# Reading an antibody interface on an Inhella cupin

An arginine sits on a loop of the target, a quercetin dioxygenase-like cupin family protein from Inhella, and faces aspartates from both chains of an antibody Fv. Every structure and outcome here is computed, and none has been tested experimentally.

Target: MITNANQSSWALQTRQVVNHRVHQAQTLAVQSGRLWLTGAGRLDAPAQDFVLERGQTLRLEPGQSVLIEALQPSDFLLAESL

Starting Fv: VH: EVQLQQSGPELVKPGASVKMSCKASGYTFTDEFMHWVKQKPGQGLEWIGYIFPLAGNAKYNEKFKGKATLTSDKSSSTAYMELSSLTSEDSAVYYCARDNPLDYWGQGTLVTVSA VL: DIVMTQSPATLSVTPGDRVSLSCRASQSVLDKVHWYRQKSHESPRLLIKYASTRVSGIPSRFSGSGSGSDFTLSINSVEPEDVGVYYCQNDRGIVLTFGSGTKLEIK

The two are predicted to dock like this:
Amino acid sequence: MITNANQSSWALQTRQVVNHRVHQAQTLAVQSGRLWLTGAGRLDAPAQDFVLERGQTLRLEPGQSVLIEALQPSDFLLAESL
Amino acid sequence: EVQLQQSGPELVKPGASVKMSCKASGYTFTDEFMHWVKQKPGQGLEWIGYIFPLAGNAKYNEKFKGKATLTSDKSSSTAYMELSSLTSEDSAVYYCARDNPLDYWGQGTLVTVSA
Amino acid sequence: DIVMTQSPATLSVTPGDRVSLSCRASQSVLDKVHWYRQKSHESPRLLIKYASTRVSGIPSRFSGSGSGSDFTLSINSVEPEDVGVYYCQNDRGIVLTFGSGTKLEIK
């Protein structure tokens, strides 16, 4: 993981998993590879699954926890949303 | 109605630089990668690179590293490309395109490098 | 870089013909191939994404097939407005690469 002020860069190998807790609005952006995201949700919001390919993005809201699994070697960004 | 409006044509001398723009509307500019593509007259398409406007991260085709610089301005929803040290090989139409995948293209910016 | 080889370079047809445009990748790209049409003096337009998924608003006469390294764009019944240059594009490699194009023209 490489971190700047408002963003972080991630590299995962196939089958690696990260549990990410969202403290402020963020956008996940896939630079390469393929990710499977499983959201645990909040008490008042249902969990969701997403499969993201290169060039796809997903907004993450404060209070969410997401499991991020690489289906292939993958690079992605987590950046603070506006 | 996604639109990418590019800046007008440029006539420039060898050795100069040019900076062109791509203004996005109809979607959230910071949610999508923006690509740049070169097309020389009568020729095919060549990928230059992309930028992710929210983070400002850019990636380049190695052939264009040092030639092209990609930036963006989140507040104006505008992506930019600067081409440096221009030669006649840089004369082309340059497109911006949104990454979904490359589903909306700007109208192109013609750059002509004249001796 | 992954090289995308398109054939034929030019295809001259009569309206109503069924045509197939070939695209071959120098190494496997799975299904990460996209197809574009560029009409004269226009920007490219995305037709098919991920080898076989037609983009909204594209006529049903267009279809895509293939996986791995061999891909085909088919036009069921060519119409005069289909003239243009068709490009396939690799979306698996570090460098996104386009084929050299197939020019479709009416006899």
């Amino acid at each position: 993981m490489i971190t700047n002020a408002n963003q972080s860069s991630w590299a995962l190998q196939t089958r690696q998993v990260v549990n990410h807790r969202v403290h402020q609005a963020q956008t996940l952006a896939v630079q390469s590879g393929r990710l499977w995201l499983t959201g645990a949700g909040r008490l008042d919001a249902p969990a969701q699954d997403f499969v993201l390919e290169r060039g796809q993005t997903l907004r993450l809201e404060p209070g969410q926890s997401v499991l991020i699994e690489a289906l292939q070697p993958s690079d992605f960004l987590l950046a603070e949303s506006l | 109605e996604v639109q990418l409006q590019q800046s007008g044509p440029e006539l420039v001398k060898p050795g100069a630089s040019v900076k062109m723009s791509c203004k996005a509307s109809g979607y959230t500019f910071t949610d999508e990668f923006m690509h740049w593509v070169k097309q020389k007259p009568g020729q095919g398409l060549e990928w230059i690179g992309y930028i992710f406007p929210l983070a400002g991260n850019a990636k380049y085709n190695e052939k264009f590293k040092g030639k092209a610089t990609l930036t963006s301005d989140k507040s104006s929803s505008t992506a930019y490309m600067e081409l440096s040290s221009l030669t006649s090989e840089d004369s082309a139409v340059y497109y911006c395109a949104r990454d979904n995948p490359l589903d909306y293209w700007g109208q192109g910016t013609l750059v002509t490098v004249s001796a | 870089d992954i090289v995308m080889t398109q054939s034929p370079a030019t295809l001259s047809v009569t309206p109503g013909d069924r045509v197939s445009l070939s695209c071959r990748a120098s190494q496997s790209v799975l299904d990460k191939v996209h197809w574009y049409r560029q009409k004269s003096h226009e920007s490219p337009r995305l037709l098919i994404k991920y080898a076989s998924t037609r983009v909204s608003g594209i006529p049903s006469r267009f279809s895509g097939s293939g996986s791995g390294s061999d891909f085909t764009l088919s036009i069921n019944s060519v119409e005069p407005e289909d003239v243009g240059v068709y490009y396939c594009q690799n979306d698996r490699g570090i460098v996104l690469t386009f084929g050299s194009g197939t020019k479709l023209e009416i006899k």

Numbering runs sequentially along each chain. Antibody residues are marked heavy or light; all others are the target's. That arginine is Arg54, paired with heavy Asp99 and light Asp91. Each mutant builds on the baseline, the best design so far.

## Around the Arg54 loop

How do heavy Asn100Pro and light Arg92Gln affect the starting design?

Prediction: The mutant probably outperforms it and becomes the baseline. Neither old residue has a steady contact. Heavy Pro100 now packs against Gly55 and Gln56, while light Gln92 grazes Gln72. The added packing may help, though either mutation could be responsible.

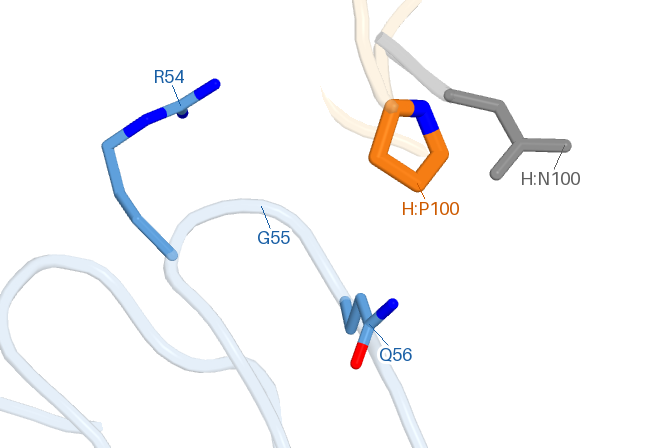
Heavy Asn100Pro by Arg54, Gly55 and Gln56, with the old side chain gray, the new orange and the target blue. Each close-up shows one of several predicted models, with close polar atoms joined by dashes; some don't hold up in repeat predictions, and the text doesn't count them.

Would heavy Asp31Glu, heavy Pro101Asn and light Lys32Tyr tighten or loosen the grip?

Prediction: Tighten it, and all are kept. The longer heavy Glu31 retains a backbone hydrogen bond to Thr57 and adds a hydrogen bond to Thr27 and a salt bridge to Arg59. Light Tyr32 trades lysine's salt bridge with Glu53 for hydrogen bonding and packing, plausibly relieving repulsion from Arg34. Heavy 101 makes no steady contact, and heavy Pro100's packing fades.

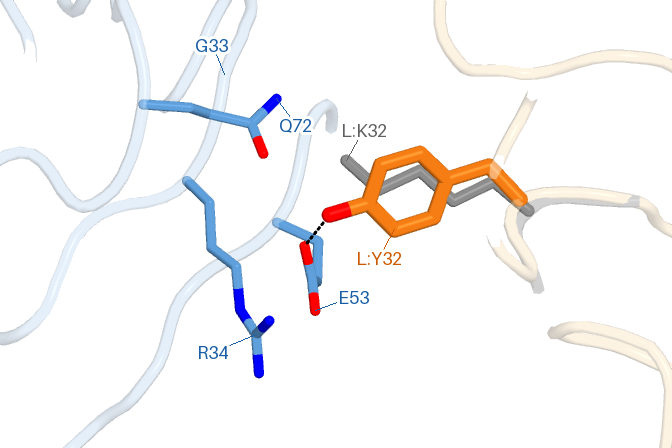
Light Lys32Tyr with Arg34 and Glu53.

## CDR-H2 and the strands

Does combining heavy Tyr50Trp, heavy Leu54Phe and light Tyr50Trp enhance binding?

Prediction: No, it sharply reduces binding, and no reliable complex forms. In the baseline, heavy Leu54 lies along Ala79 through Leu82, and light Tyr50 packs on Glu53 and hydrogen-bonds to Gln56. Larger rings may not fit.

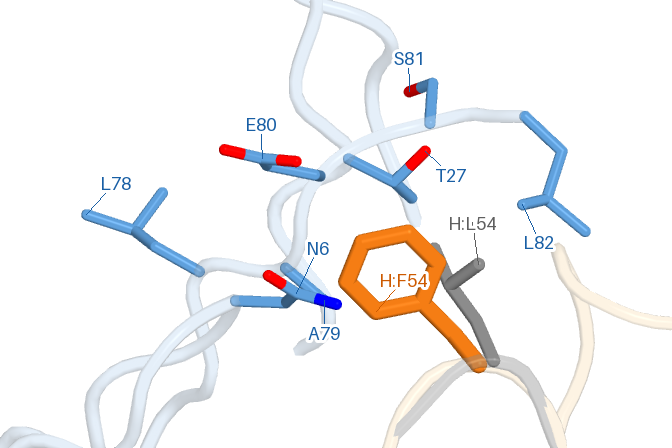
Heavy Leu54Phe laid onto the baseline pose, near Ala79 through Leu82.

Should heavy Tyr50Leu, heavy Phe52Ile and light Leu96Gly leave binding intact or change it?

Prediction: Change it, much for the worse, with no dependable pose. Heavy Phe52 normally covers Ala29, Thr57 and Leu77, and light Leu96 rests against Arg54. Shrinking them plausibly leaves gaps.

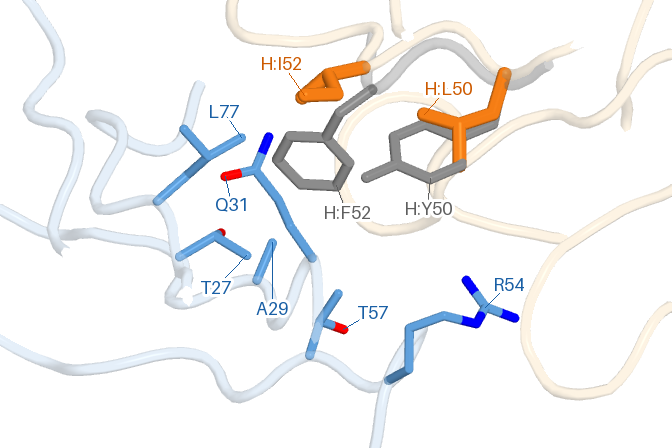
Heavy Phe52Ile and Tyr50Leu laid onto the baseline pose, near Ala29, Arg54, Thr57 and Leu77.

## Polar contacts and their neighbours

With heavy Tyr50Glu and light Asp91Ser, would binding get stronger?

Prediction: No, it would weaken. Heavy Glu50 salt-bridges Arg54, which the tyrosine only brushed, but the bridges from light 91 and heavy Asp99 disappear. The new acid seems a poor substitute for the original arrangement.

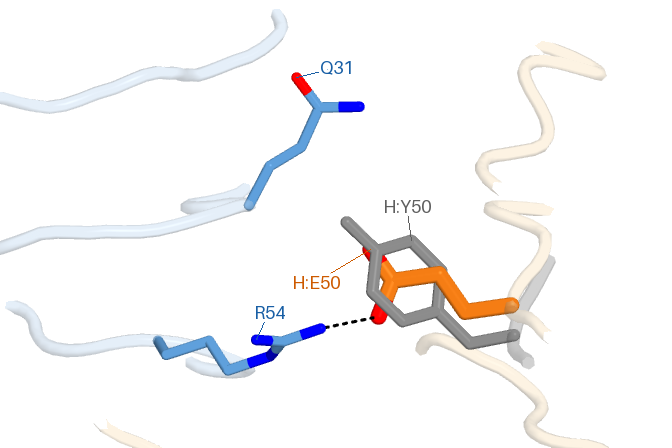
Heavy Tyr50Glu with Gln31 and Arg54.

Do heavy Glu31Asp, heavy Pro100Asn and light Tyr32Lys cost anything?

Prediction: Yes, these reversions lose some binding, despite new polar contacts elsewhere. Heavy Asp31 keeps the Arg59 bridge but misses Thr27. Light Lys32 regains its Glu53 bridge but again sits near positive Arg34, which may offset it.

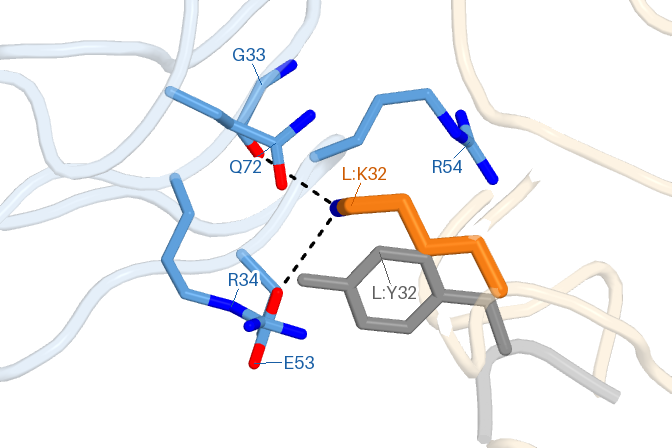
Light Tyr32Lys with Gly33, Arg34 and Glu53.

How does the mutant with heavy Phe33Leu, heavy Leu54Gln and light Asp91Glu compare?

Prediction: It probably underperforms the baseline, and it docks differently. Heavy 33 leaves Ala29, Val30, Gln31 and Gly55 and merely skims Asn19, while heavy Gln54 and light Glu91 find no steady partner. The original placement may depend on those lost contacts.

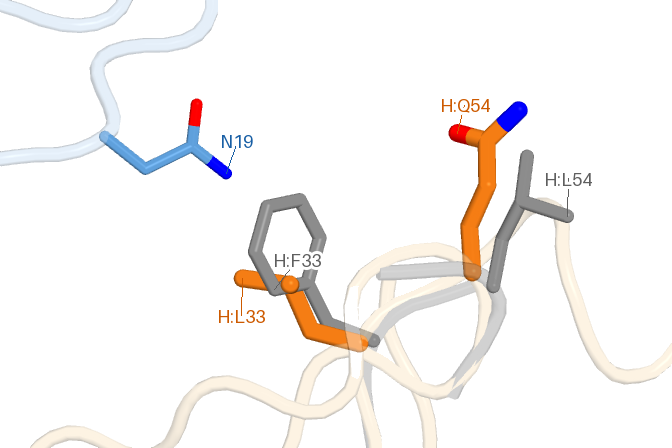
Heavy Phe33Leu and Leu54Gln near Asn19, with the old binder laid onto the new pose.

## CDR-H3 and the surrounding loops

Would heavy Phe52Tyr, heavy Pro100Trp and light Tyr32Asn tighten or loosen the grip?

Prediction: Loosen it greatly, leaving the pose uncertain. The mutant brings a hydroxyl to a largely nonpolar patch, adds bulk beside Gly55 and removes the ring against Glu53. Any of these could be responsible.

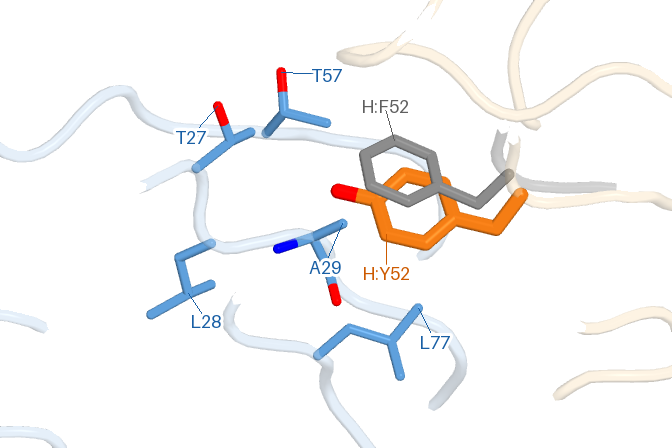
Heavy Phe52Tyr laid onto the baseline pose, near Ala29, Thr57 and Leu77.

Do heavy Pro100Ile and light Tyr32Arg enhance binding?

Prediction: No, they greatly reduce it, and no convincing pose emerges. Arginine, like lysine, would put positive charge near Arg34. Heavy Pro100 hardly touches Gly55, so any benefit from it may lie in shaping the loop.

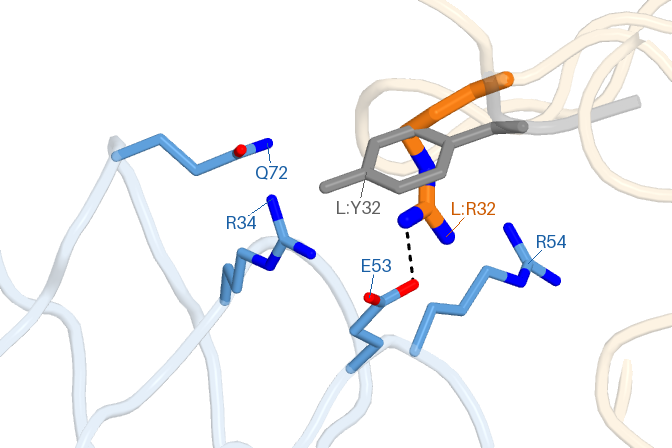
Light Tyr32Arg with Arg34, Glu53 and Arg54.

Should heavy Ala55Val, Asp99Phe and Asn101Asp leave binding intact or change it?

Prediction: Change it, far for the worse, without a settled pose. Phenylalanine cannot replace heavy Asp99's salt bridge to Arg54, and valine may crowd Gln7, Leu77 and Ala79, which alanine just reaches.

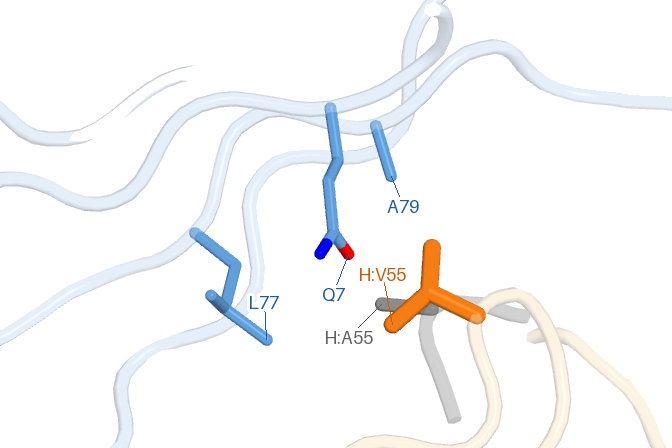
Heavy Ala55Val with Gln7, Leu77 and Ala79.

With heavy Asp99Ile and light Thr53Gln, would binding get stronger?

Prediction: No, it would weaken greatly. Heavy 99 loses its Arg54 bridge and its packing on Gly55. Light 53 has no steady contact before or after, so removing the acid is the likelier cause.

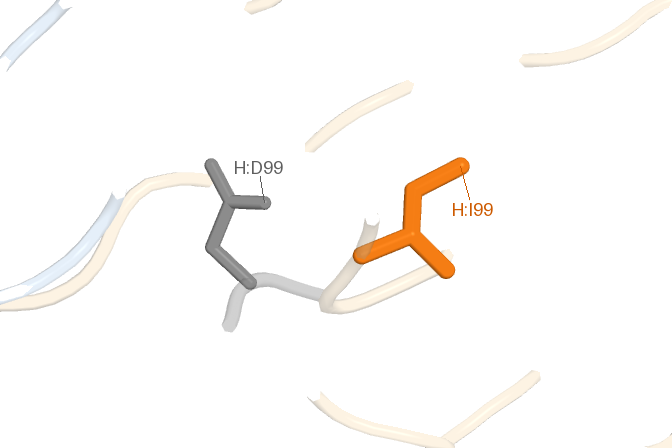
Heavy Asp99Ile, with the old binder laid onto the new pose.

## The rings over Ala29

Does heavy Phe52His cost anything?

Prediction: Yes, much binding is lost, and no reliable pose remains. Made alone, this mutation implicates heavy 52 directly. Histidine's smaller, polar ring probably covers Ala29, Thr57 and Leu77 poorly.

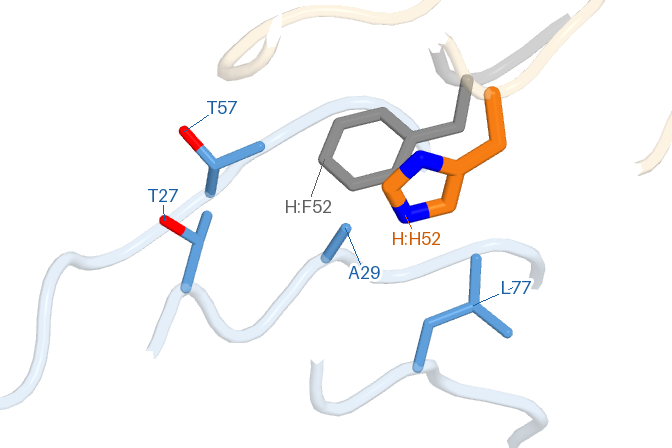
Heavy Phe52His laid onto the baseline pose, near Ala29, Thr57 and Leu77.

How does heavy Phe33Ala affect the binder?

Prediction: It probably falls far below the baseline, with no trustworthy pose. A methyl group cannot span Ala29, Val30, Gln31 and Gly55. These small residues and the glutamine seem to offer a shallow surface suited to a broad ring.

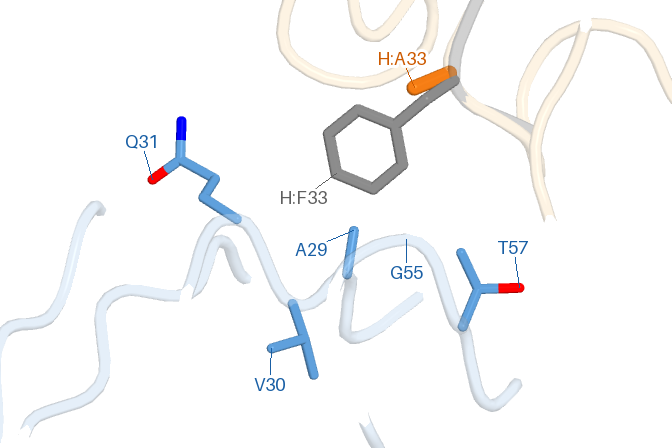
Heavy Phe33Ala laid onto the baseline pose, near Ala29, Val30, Gln31 and Gly55.

## From Gln31 to Arg54

Would heavy Glu32Gln, heavy Asn57Asp and light Ile94Tyr tighten or loosen the grip?

Prediction: Tighten it, making this the new baseline. Heavy 57 moves its hydrogen bond from Gln7 to Gln31 and stays against Leu77. Light 94, previously without steady contact, packs on Ser32 and Asp75 and hydrogen-bonds to Asp75. Heavy 32 still just grazes Gly55 and Thr57. Tyrosine's reach is a plausible contributor, though untested alone.

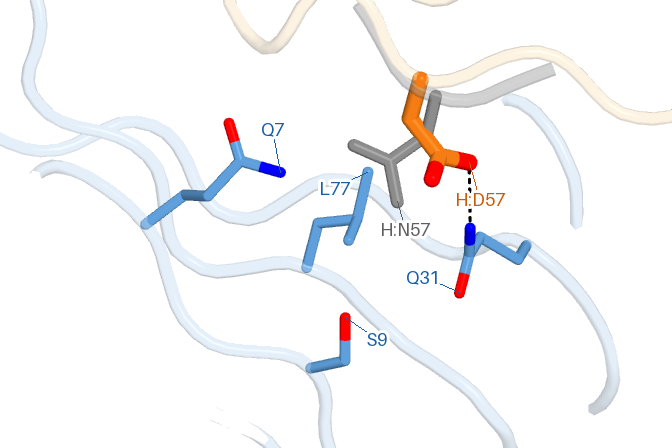
Heavy Asn57Asp with Gln7, Gln31 and Leu77.

Does light Val95Pro enhance binding?

Prediction: Yes, and it is carried forward. Neither residue has a steady target contact, so proline probably acts by shaping CDR-L3. Neighbouring light Tyr94 leaves Asp75 to hydrogen-bond with the Gln31 backbone and pack on Arg54. Heavy Lys74 meets Leu82, while heavy Phe52 releases Leu77.

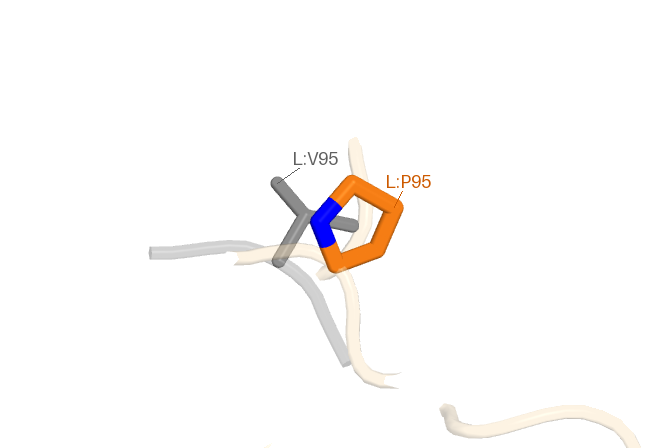
Light Val95Pro in close-up.

Should heavy Gln32Glu, heavy Asp99Glu and light Tyr32Leu leave binding intact or change it?

Prediction: Change it, much for the worse. Heavy Glu99 preserves the Arg54 bridge and heavy 32 stays marginal, but light Leu32 loses the hydrogen bond and packing with Glu53. That loss is the most visible suspect, though the longer acid could also matter.

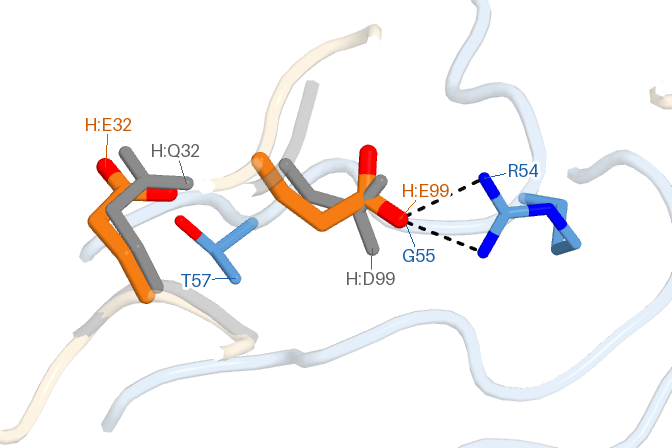
Heavy Asp99Glu and Gln32Glu with Arg54, Gly55 and Thr57.

## What the target wants

The best design is the baseline established by light Val95Pro, predicted to bind far better than the start and with a confidently modelled interface.

Final Fv: VH: EVQLQQSGPELVKPGASVKMSCKASGYTFTEQFMHWVKQKPGQGLEWIGYIFPLAGDAKYNEKFKGKATLTSDKSSSTAYMELSSLTSEDSAVYYCARDPNLDYWGQGTLVTVSA VL: DIVMTQSPATLSVTPGDRVSLSCRASQSVLDYVHWYRQKSHESPRLLIKYASTRVSGIPSRFSGSGSGSDFTLSINSVEPEDVGVYYCQNDQGYPLTFGSGTKLEIK

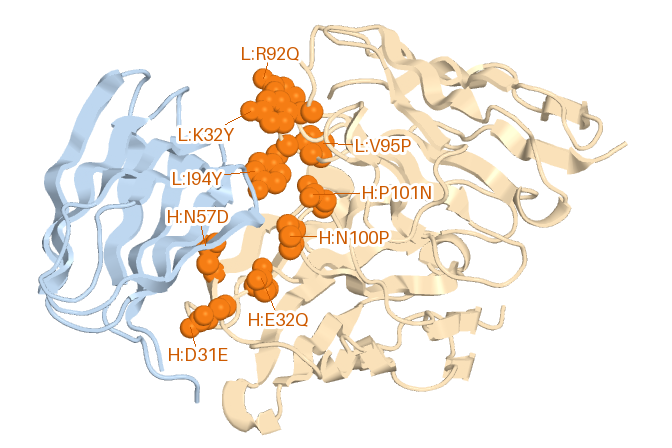
The final complex, with the target pale blue, the binder pale orange and changed side chains as orange spheres.

The predictions favor phenylalanines at heavy 33 and 52 over the strand around Ala29, the clearest requirement since each is tested alone. They also favor aspartates at heavy 99 and light 91 against Arg54, and tyrosine at light 32 against Glu53.

Around this core, with evidence from combined mutations, they favor heavy Glu31 reaching Thr27 and Arg59, heavy Leu54 along Ala79 through Leu82, heavy Asp57 at Gln31 and light Tyr50 at Gln56. Light Tyr94 and Leu96 pack on Arg54, with light Pro95 apparently setting their loop's shape.

The predictions argue against shrinking either phenylalanine or making heavy 52 polar. More tentatively, they disfavor removing or relocating the acids at Arg54, placing positive charge near Arg34, and adding bulk in CDR-H2 or at heavy 100.